A phenylalanine on the first strand of the target, 40S ribosomal protein S7, was the most distinctive residue of the site. From its aromatic ring, a largely nonpolar surface ran across to helices edged with charged side chains. The starting minibinder, 93 residues long, laid its third helix along this surface and its fourth against the charges.

Target sequence: MKFTLQEIDAGSKKAIVISVPVPQLRSYQKIQSRLVRELEKKFSGKHVVIVANRRILPKPSRKMRNKMKQKRPRSRTLMAVHDAILEDICFPGEIIGKRIRVKLDGSKLIKVHLDKNQQTNVEHKVDTFQHVYKKLTGKDVVFEFPENVL

Starting binder: DDEIYFDDDDDEDYYDYSEERRELLRLFRRLLAGDDDEFDEEALEQLVDLIIDDEKLFIFLIVLIIFNINQYPERTERFIDRFFDLFDEKLAQ

Predicted starting complex, target first:
């Protein structure tokens, strides 16, 4: 049984990050909200985030291309893994859009639009999501719940 | 280095596992192994007592649940319901 446990300082709160294999992540969604609620009742002042452990495969060089038996799946690229981590972090919030803003110093900020369906369940955690994503990927992200999706 | 392996082999690395984690695993496996609708209440209470004041053991139980929900979906869901009802009763103290 393989999992990793990491505690991250997420500003005003601490975050516990649990990394599990992809099949286990997919199978628990039906029970995830119950489990996270119980953890957070026990551990007031901490948030719990469950993500899948995904390996990032390097981009093939010209020399390495001929030695690979299979093409690199798109799901194992850096961008695909970072996008999947973002979806894992904000669950049960659903991502409906992303926008990238380039700051004046050249760094990038990702603005993530979450569906309002789950706003009351996740809005108090968005600070934690931002810190966890930064720690895991090095990228800056902010979360918004857009109004007037009529 | 934050990676935790739980090895089922009876090897000499048992020293790296706490006695509390081994006891938790024994109780959890016993509770899931039954076929009936009733859980061993004494085992449930022992499991609650083990984790109620131990954050790391509680997280370990959550991971065990995640690893078993796919293989034993109905049994694991009944376990979740019964266990956390008892846990909530004791936590209210």
């Amino acid at each position: 049984m393989k999992f990793t446990l990491q505690e991250i300082d997420a500003g005003s709160k601490k975050a516990i990050v649990i990394s599990v294999p992809v099949p286990q992540l997919r199978s628990y969604q039906k029970i995830q909200s119950r489990l996270v609620r119980e953890l957070e009742k026990k551990f007031s002042g901490k948030h719990v985030v469950i993500v899948a452990n995904r390996r990032i495969l390097p981009k093939p060089s010209r020399k390495m291309r001929n030695k690979m038996k299979q093409k690199r799946p798109r799901s194992r690229t850096l961008m695909a893994v970072h996008d999947a981590i973002l979806e894992d972090i904000c669950f049960p919030g659903e991502i409906i859009g992303k926008r990238i803003r380039v700051k004046l110093d050249g760094s990038k900020l990702i603005k993530v639009h979450l569906d309002k369906n789950q706003q009351t369940n996740v809005e108090h955690k968005v600070d934690t999501f931002q810190h966890v994503y930064k720690k895991l990927t090095g990228k800056d992200v902010v979360f918004e719940f857009p109004e007037n999706v009529l | 280095d934050d990676e935790i392996y739980f090895d089922d082999d009876d090897d000499e690395d048992y020293y790296d596992y706490s006695e509390e984690r081994r006891e938790l695993l024994r109780l959890f496996r016993r509770l899931l192994a039954g076929d009936d609708d009733e859980f061993d209440e004494e085992a449930l209470e022992q499991l609650v007592d083990l984790i109620i004041d131990d954050e790391k053991l509680f997280i370990f139980l959550i991971v065990l649940i995640i690893f078993n929900i796919n293989q034993y979906p109905e049994r694991t869901e009944r376990f979740i319901d019964r266990f956390f009802d008892l846990f909530d009763e004791k936590l209210a103290q």

Nothing was measured in a laboratory: structures were predicted, and each outcome came from the model's score for the interface. A script chose the swaps, all in the binder, and each variant was compared with the best design so far, called the baseline.

## Variant 1: I59Y and F87M

The pair I59Y and F87M was inferior by the score. In the baseline, I59 on the third helix lay against target L5 and I16, and F87 on the fourth against target K42. The variant could not be placed reliably, so neither its contacts nor each swap's share of the loss could be established.

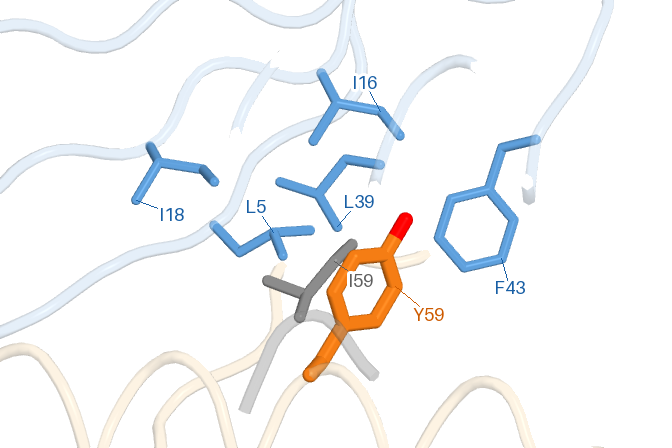
I59Y near target L5, I16, I18, L39 and F43, with the old side chain gray, the new one orange and target residues blue. In every panel, a dashed line is a polar contact in that particular model; the text follows the consensus of the predictions, so the two can differ.

## Variant 2: I69W

The calculation strongly disfavored I69W. This third-helix isoleucine had rested on target S27 and I31, and with tryptophan the model found no dependable arrangement. The broad indole ring may have been too bulky to sit against the target helix.

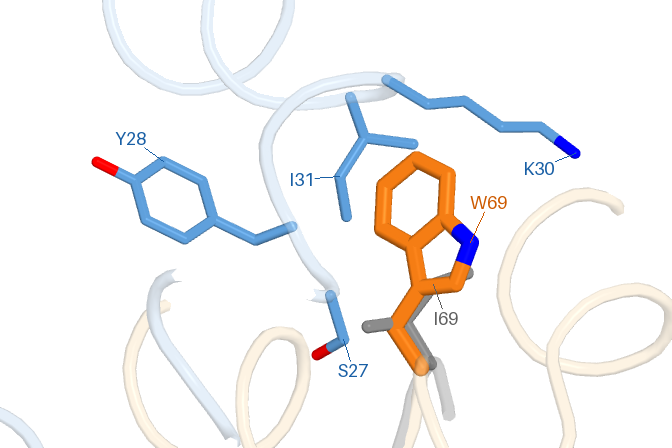
I69W laid onto the earlier pose, beside target S27, Y28, K30 and I31.

## Variant 3: F58Y and D88T

Together, F58Y and D88T were far inferior by the score. Binder F58 had nestled among target E38, L39, K42 and F43, while D88 formed a salt bridge with target K41, close to the like charge of E38. The new placement was uncertain. Burying a hydroxyl or removing the bridge could each have been costly.

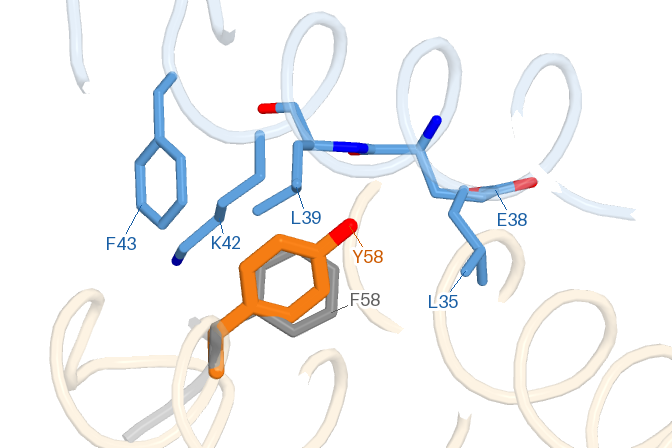
F58Y laid onto the earlier pose, among target L35, E38, L39, K42 and F43.

## Variant 4: D2L

D2L was favored by the calculation. Aspartate, on the binder's first strand, had only grazed target L5 and Q6. Leucine packed against L5 and formed a backbone hydrogen bond with it, as paired strands do. Aspartate is a poor strand former, so leucine plausibly suited both the backbone shape and the nonpolar neighbor. Binder I59, I66 and I69 also gained packing, although E55 lost its salt bridge to target K46. D2L entered the baseline.

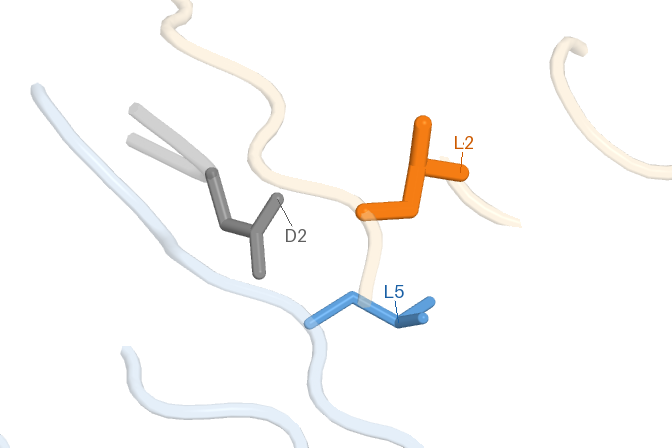
D2L beside target L5, with the old binder laid onto the new pose.

## Variant 5: I51L and E55Y

By the score, I51L with E55Y was inferior. Binder position 51, on the second helix, remained marginal to the interface. On the third helix, Y55 kept glutamate's contact with target F43, reached I16 and K46, and hydrogen-bonded to target E7. However, the binder shifted, and its L2 and F6 lost their backbone bonds to target L5 and M1. The altered strand pairing may have outweighed the local gains.

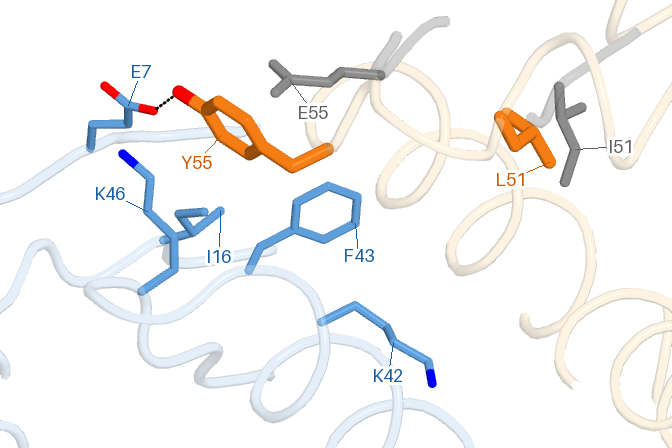
E55Y and I51L with target E7, I16, K42, F43 and K46.

## Variant 6: L2I

L2I left the score essentially unchanged. Isoleucine preserved the backbone bond to target L5 without leucine's side-chain packing, which suggested that this packing mattered little. Leucine stayed in the baseline.

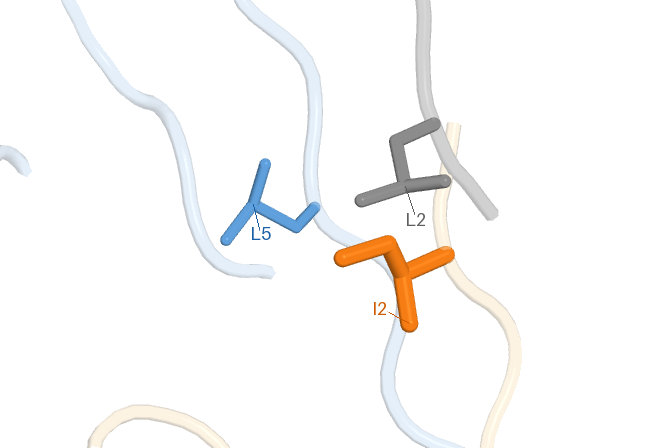
L2I next to target L5.

## Variant 7: F6I and I62Y

The calculation disfavored F6I combined with I62Y. On the binder strand, I6 retained the backbone bond to target M1 but lost the ring's packing on M1 and F3. On the third helix, I62 had touched target L35 and L39; tyrosine touched I18, Y28 and L35 and hydrogen-bonded to Y28. Nearby, binder I66 and I69 lost contacts. Either swap could have been responsible.

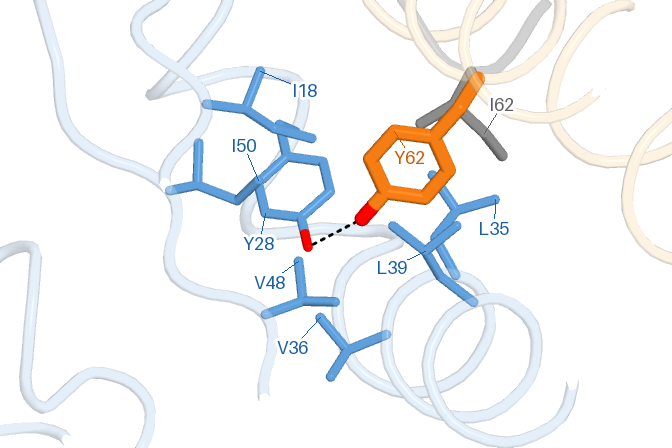
I62Y among target I18, Y28, L35, V36, L39, V48 and I50.

## Variant 8: F6H and D7N

F6H with D7N was neither favored nor disfavored. Binder F6 had engaged target M1 and F3, and the loop residue D7 had brushed M1; neither replacement held a consistent contact. The binder moved, and its L2 lost the backbone bond to target L5. These losses did not account for the level score, and the swaps were not kept.

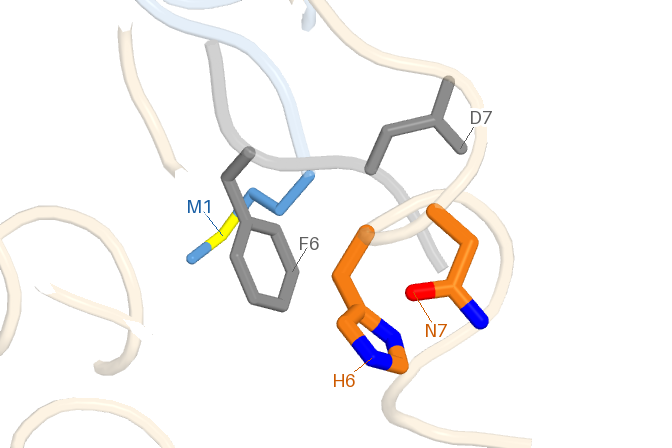
F6H and D7N near target M1, with the old binder laid onto the new pose.

## Variant 9: I80L

I80L proved inferior by the score. Isoleucine, on the fourth helix, had leaned on target I31, whereas leucine met L35. The binder shifted and gained salt bridges, but its F58 lost target E38 and K42, and its I59 lost target F43. Since the two side chains are isomers, shape was the likely cause.

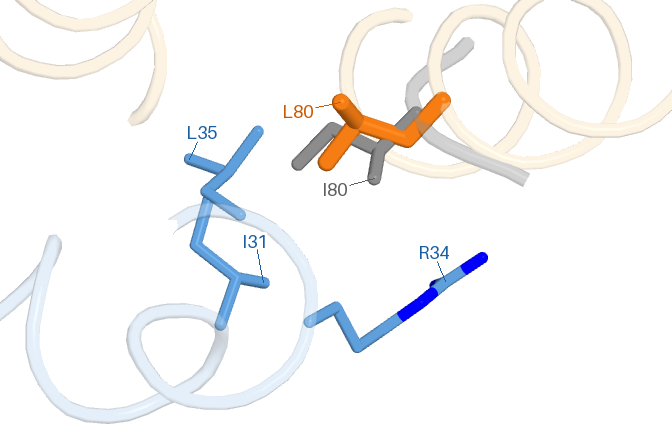
I80L beside target I31, R34 and L35.

## Variant 10: V63F

The calculation favored V63F. Valine, in the middle of the third helix, had touched only target F3. Phenylalanine covered both F3 and T4, and binder D1, E3 and I66 picked up contacts along the same target strand, although a few others were lost. The larger ring probably filled nonpolar space beyond valine's reach. V63F joined D2L in the baseline.

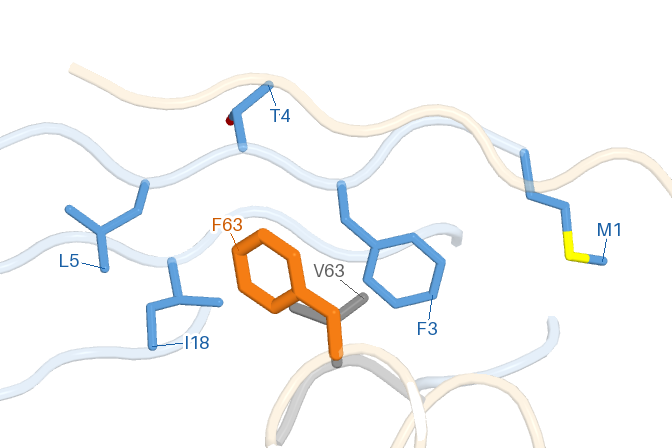
V63F with target M1, F3, T4, L5 and I18.

## Variant 11: Y5E

Y5E was disfavored by the calculation. Tyrosine, on the binder strand, had lain against target K2. Glutamate kept that contact, added a salt bridge to K2 and touched target T4, but binder L2 lost its backbone bond to target L5. An exposed ion pair often contributes little, and glutamate may have supported the strand less well than an aromatic residue.

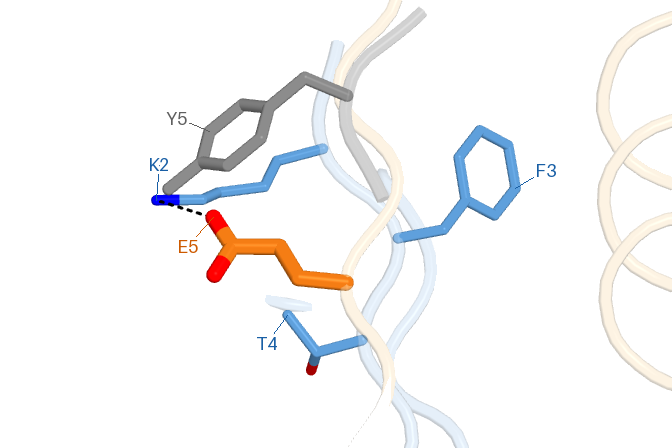
Y5E near target K2, F3 and T4, with the old binder laid onto the new pose.

## Variant 12: F63Y

By the score, F63Y was inferior to the baseline. Tyrosine still met target F3 but no longer T4, and the backbone bond from binder L2 moved from target L5 to E7. The added hydroxyl found no hydrogen-bond partner on the target and may have fitted poorly in these nonpolar surroundings.

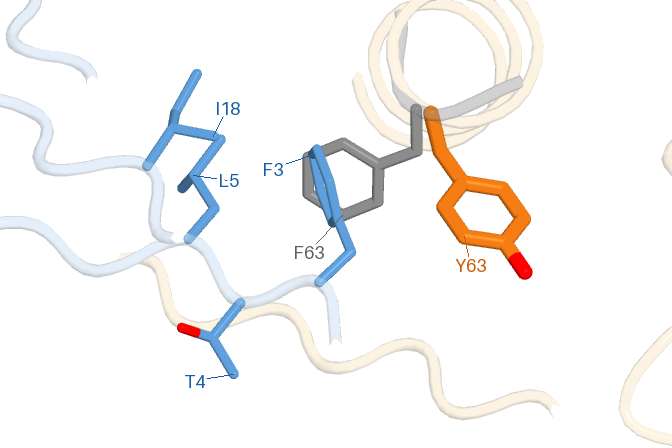
F63Y beside target F3, T4, L5 and I18.

## Variant 13: F6A and F63L

F6A together with F63L was heavily disfavored. Alanine gave up the backbone bond to target M1 and the packing on F3, while L63 touched target F3 and V20 in place of F3 and T4. The binder shifted and lost further strand contacts. Removing both rings from around target F3 offered a plausible explanation, but their separate costs remained unknown.

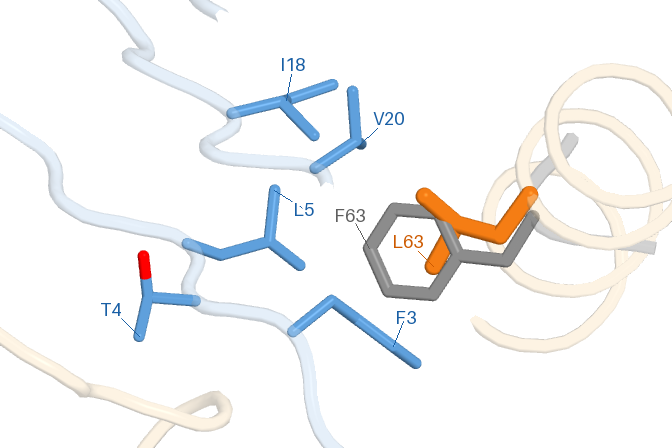
F63L with target F3, T4, L5, I18 and V20.

## Variant 14: L2V and D88R

The combination of L2V and D88R was inferior by the score. Valine maintained the backbone bond to target L5. Arginine reversed the charge relationships on the fourth helix, bridging to target E38 but facing the like charge of K41, aspartate's former partner. Binder D85 also lost its bridge to target R34, and I52 its hydrogen bond to target K42. The charge reversal was the likelier cause, though it was not tested alone.

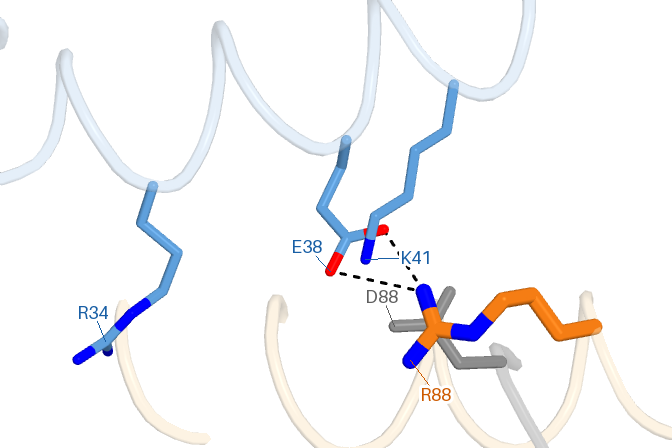
D88R near target R34, E38 and K41.

## Variant 15: I62Y

On its own, I62Y was far inferior by the score. Tyrosine kept isoleucine's contact with target L39, extended to I18 and L35, and hydrogen-bonded to Y28. As in variant 7, binder I66 lost target L35. The ring may have crowded the center of the interface, in which case its extra contacts did not mean a better fit.

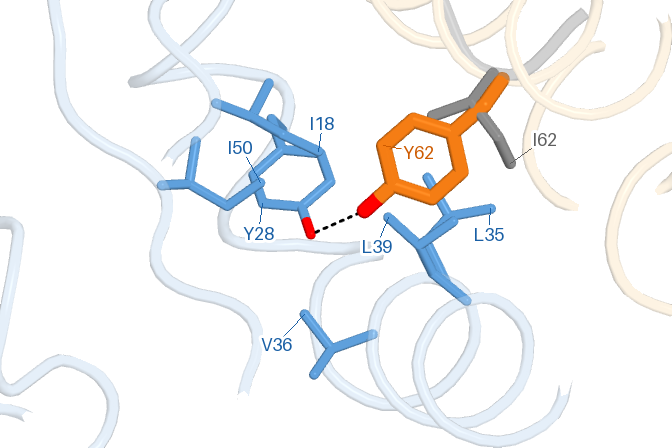
I62Y among target I18, Y28, L35, V36, L39 and I50.

## Variant 16: Y5F

The calculation rated Y5F about level with the baseline. Phenylalanine lay against target K2 as tyrosine had. Taken with Y5E, this suggested that the ring was useful and the hydroxyl dispensable. Tyrosine was retained.

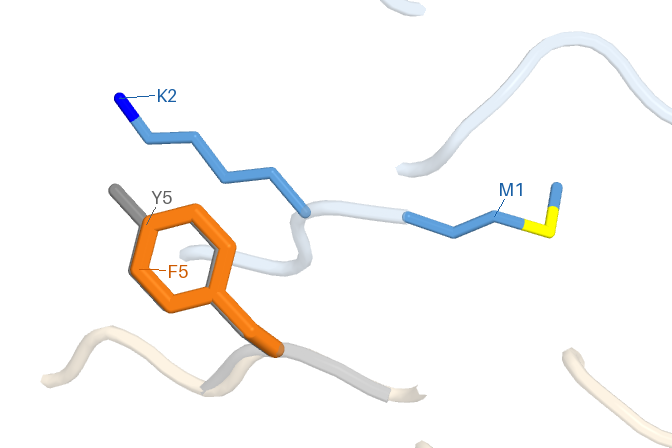
Y5F next to target M1 and K2.

## Variant 17: F84Y

F84Y was strongly disfavored by the calculation. This fourth-helix phenylalanine had packed against target E38, and the tyrosine variant had no trustworthy placement. The hydroxyl may have lacked room or a partner, but no contacts were available to confirm it.

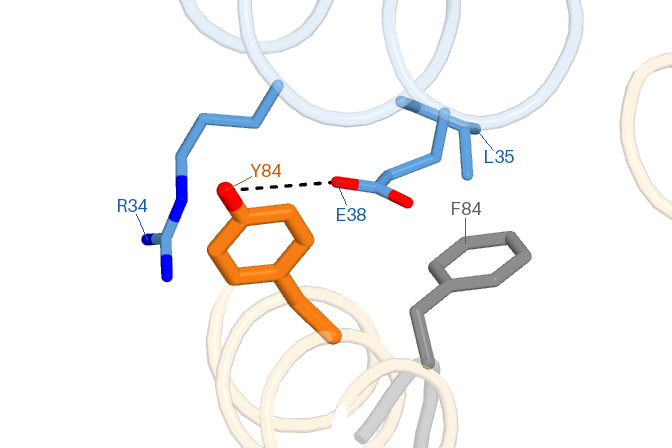
F84Y near target R34, L35 and E38.

## Variant 18: E55K and I80V

E55K with I80V was superior by the score. Lysine kept glutamate's contact with target F43 and added K42, presumably through its long hydrocarbon stem. Valine, smaller than isoleucine but similarly branched, lay on target R34 and L35 in place of I31 and R34. Binder F58 regained target E38, F84 made a backbone hydrogen bond to target R34, and D88 gained a salt bridge to R34 as D81 lost one. The fourth helix may have seated better, but neither swap could be credited alone. Both were kept.

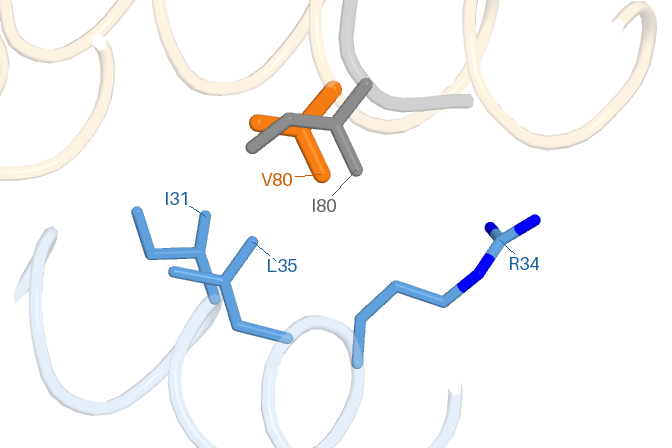
I80V beside target I31, R34 and L35.

## The resulting design and the target's preferences

The best design carried D2L, E55K, V63F and I80V. It was far superior to the start by the score, and its interface was predicted with confidence.

Final binder: DLEIYFDDDDDEDYYDYSEERRELLRLFRRLLAGDDDEFDEEALEQLVDLIIDDKKLFIFLIFLIIFNINQYPERTERFVDRFFDLFDEKLAQ

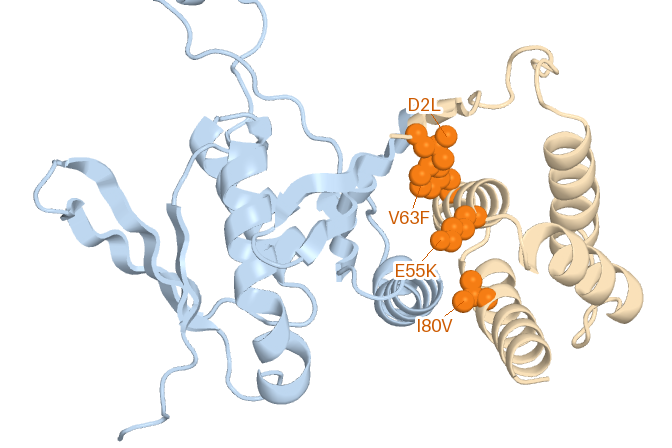
The whole final complex, with the target pale blue, the binder pale orange and side chains that differ from the start as orange spheres.

The predictions favored a binder strand paired with the target's first strand, with backbone bonds from binder positions 2, 4 and 6 to target L5, F3 and M1. Leucine or isoleucine suited binder position 2, and an aromatic ring suited position 5, against target K2.

The third helix supplied the nonpolar core. The calculation preferred phenylalanine at binder position 63, over target F3, and isoleucine at 62 and 69, against target L39 and I31 respectively. Binder F58, I59, I65, I66 and F67 completed that surface. At the charged edge, the best model placed binder V80 and F84 against target R34, L35 and E38, with aspartates at 85 and 88 facing target R34 and K41. Binder K55, against target K42 and F43, was favored in combination with V80.

The predictions argued against tyrosine at binder positions 62, 63 and 84, tryptophan at 69, leucine at 80 and glutamate at 5. They favored closely fitting nonpolar side chains, and an added hydrogen bond or salt bridge often failed to compensate when nearby packing or strand pairing changed.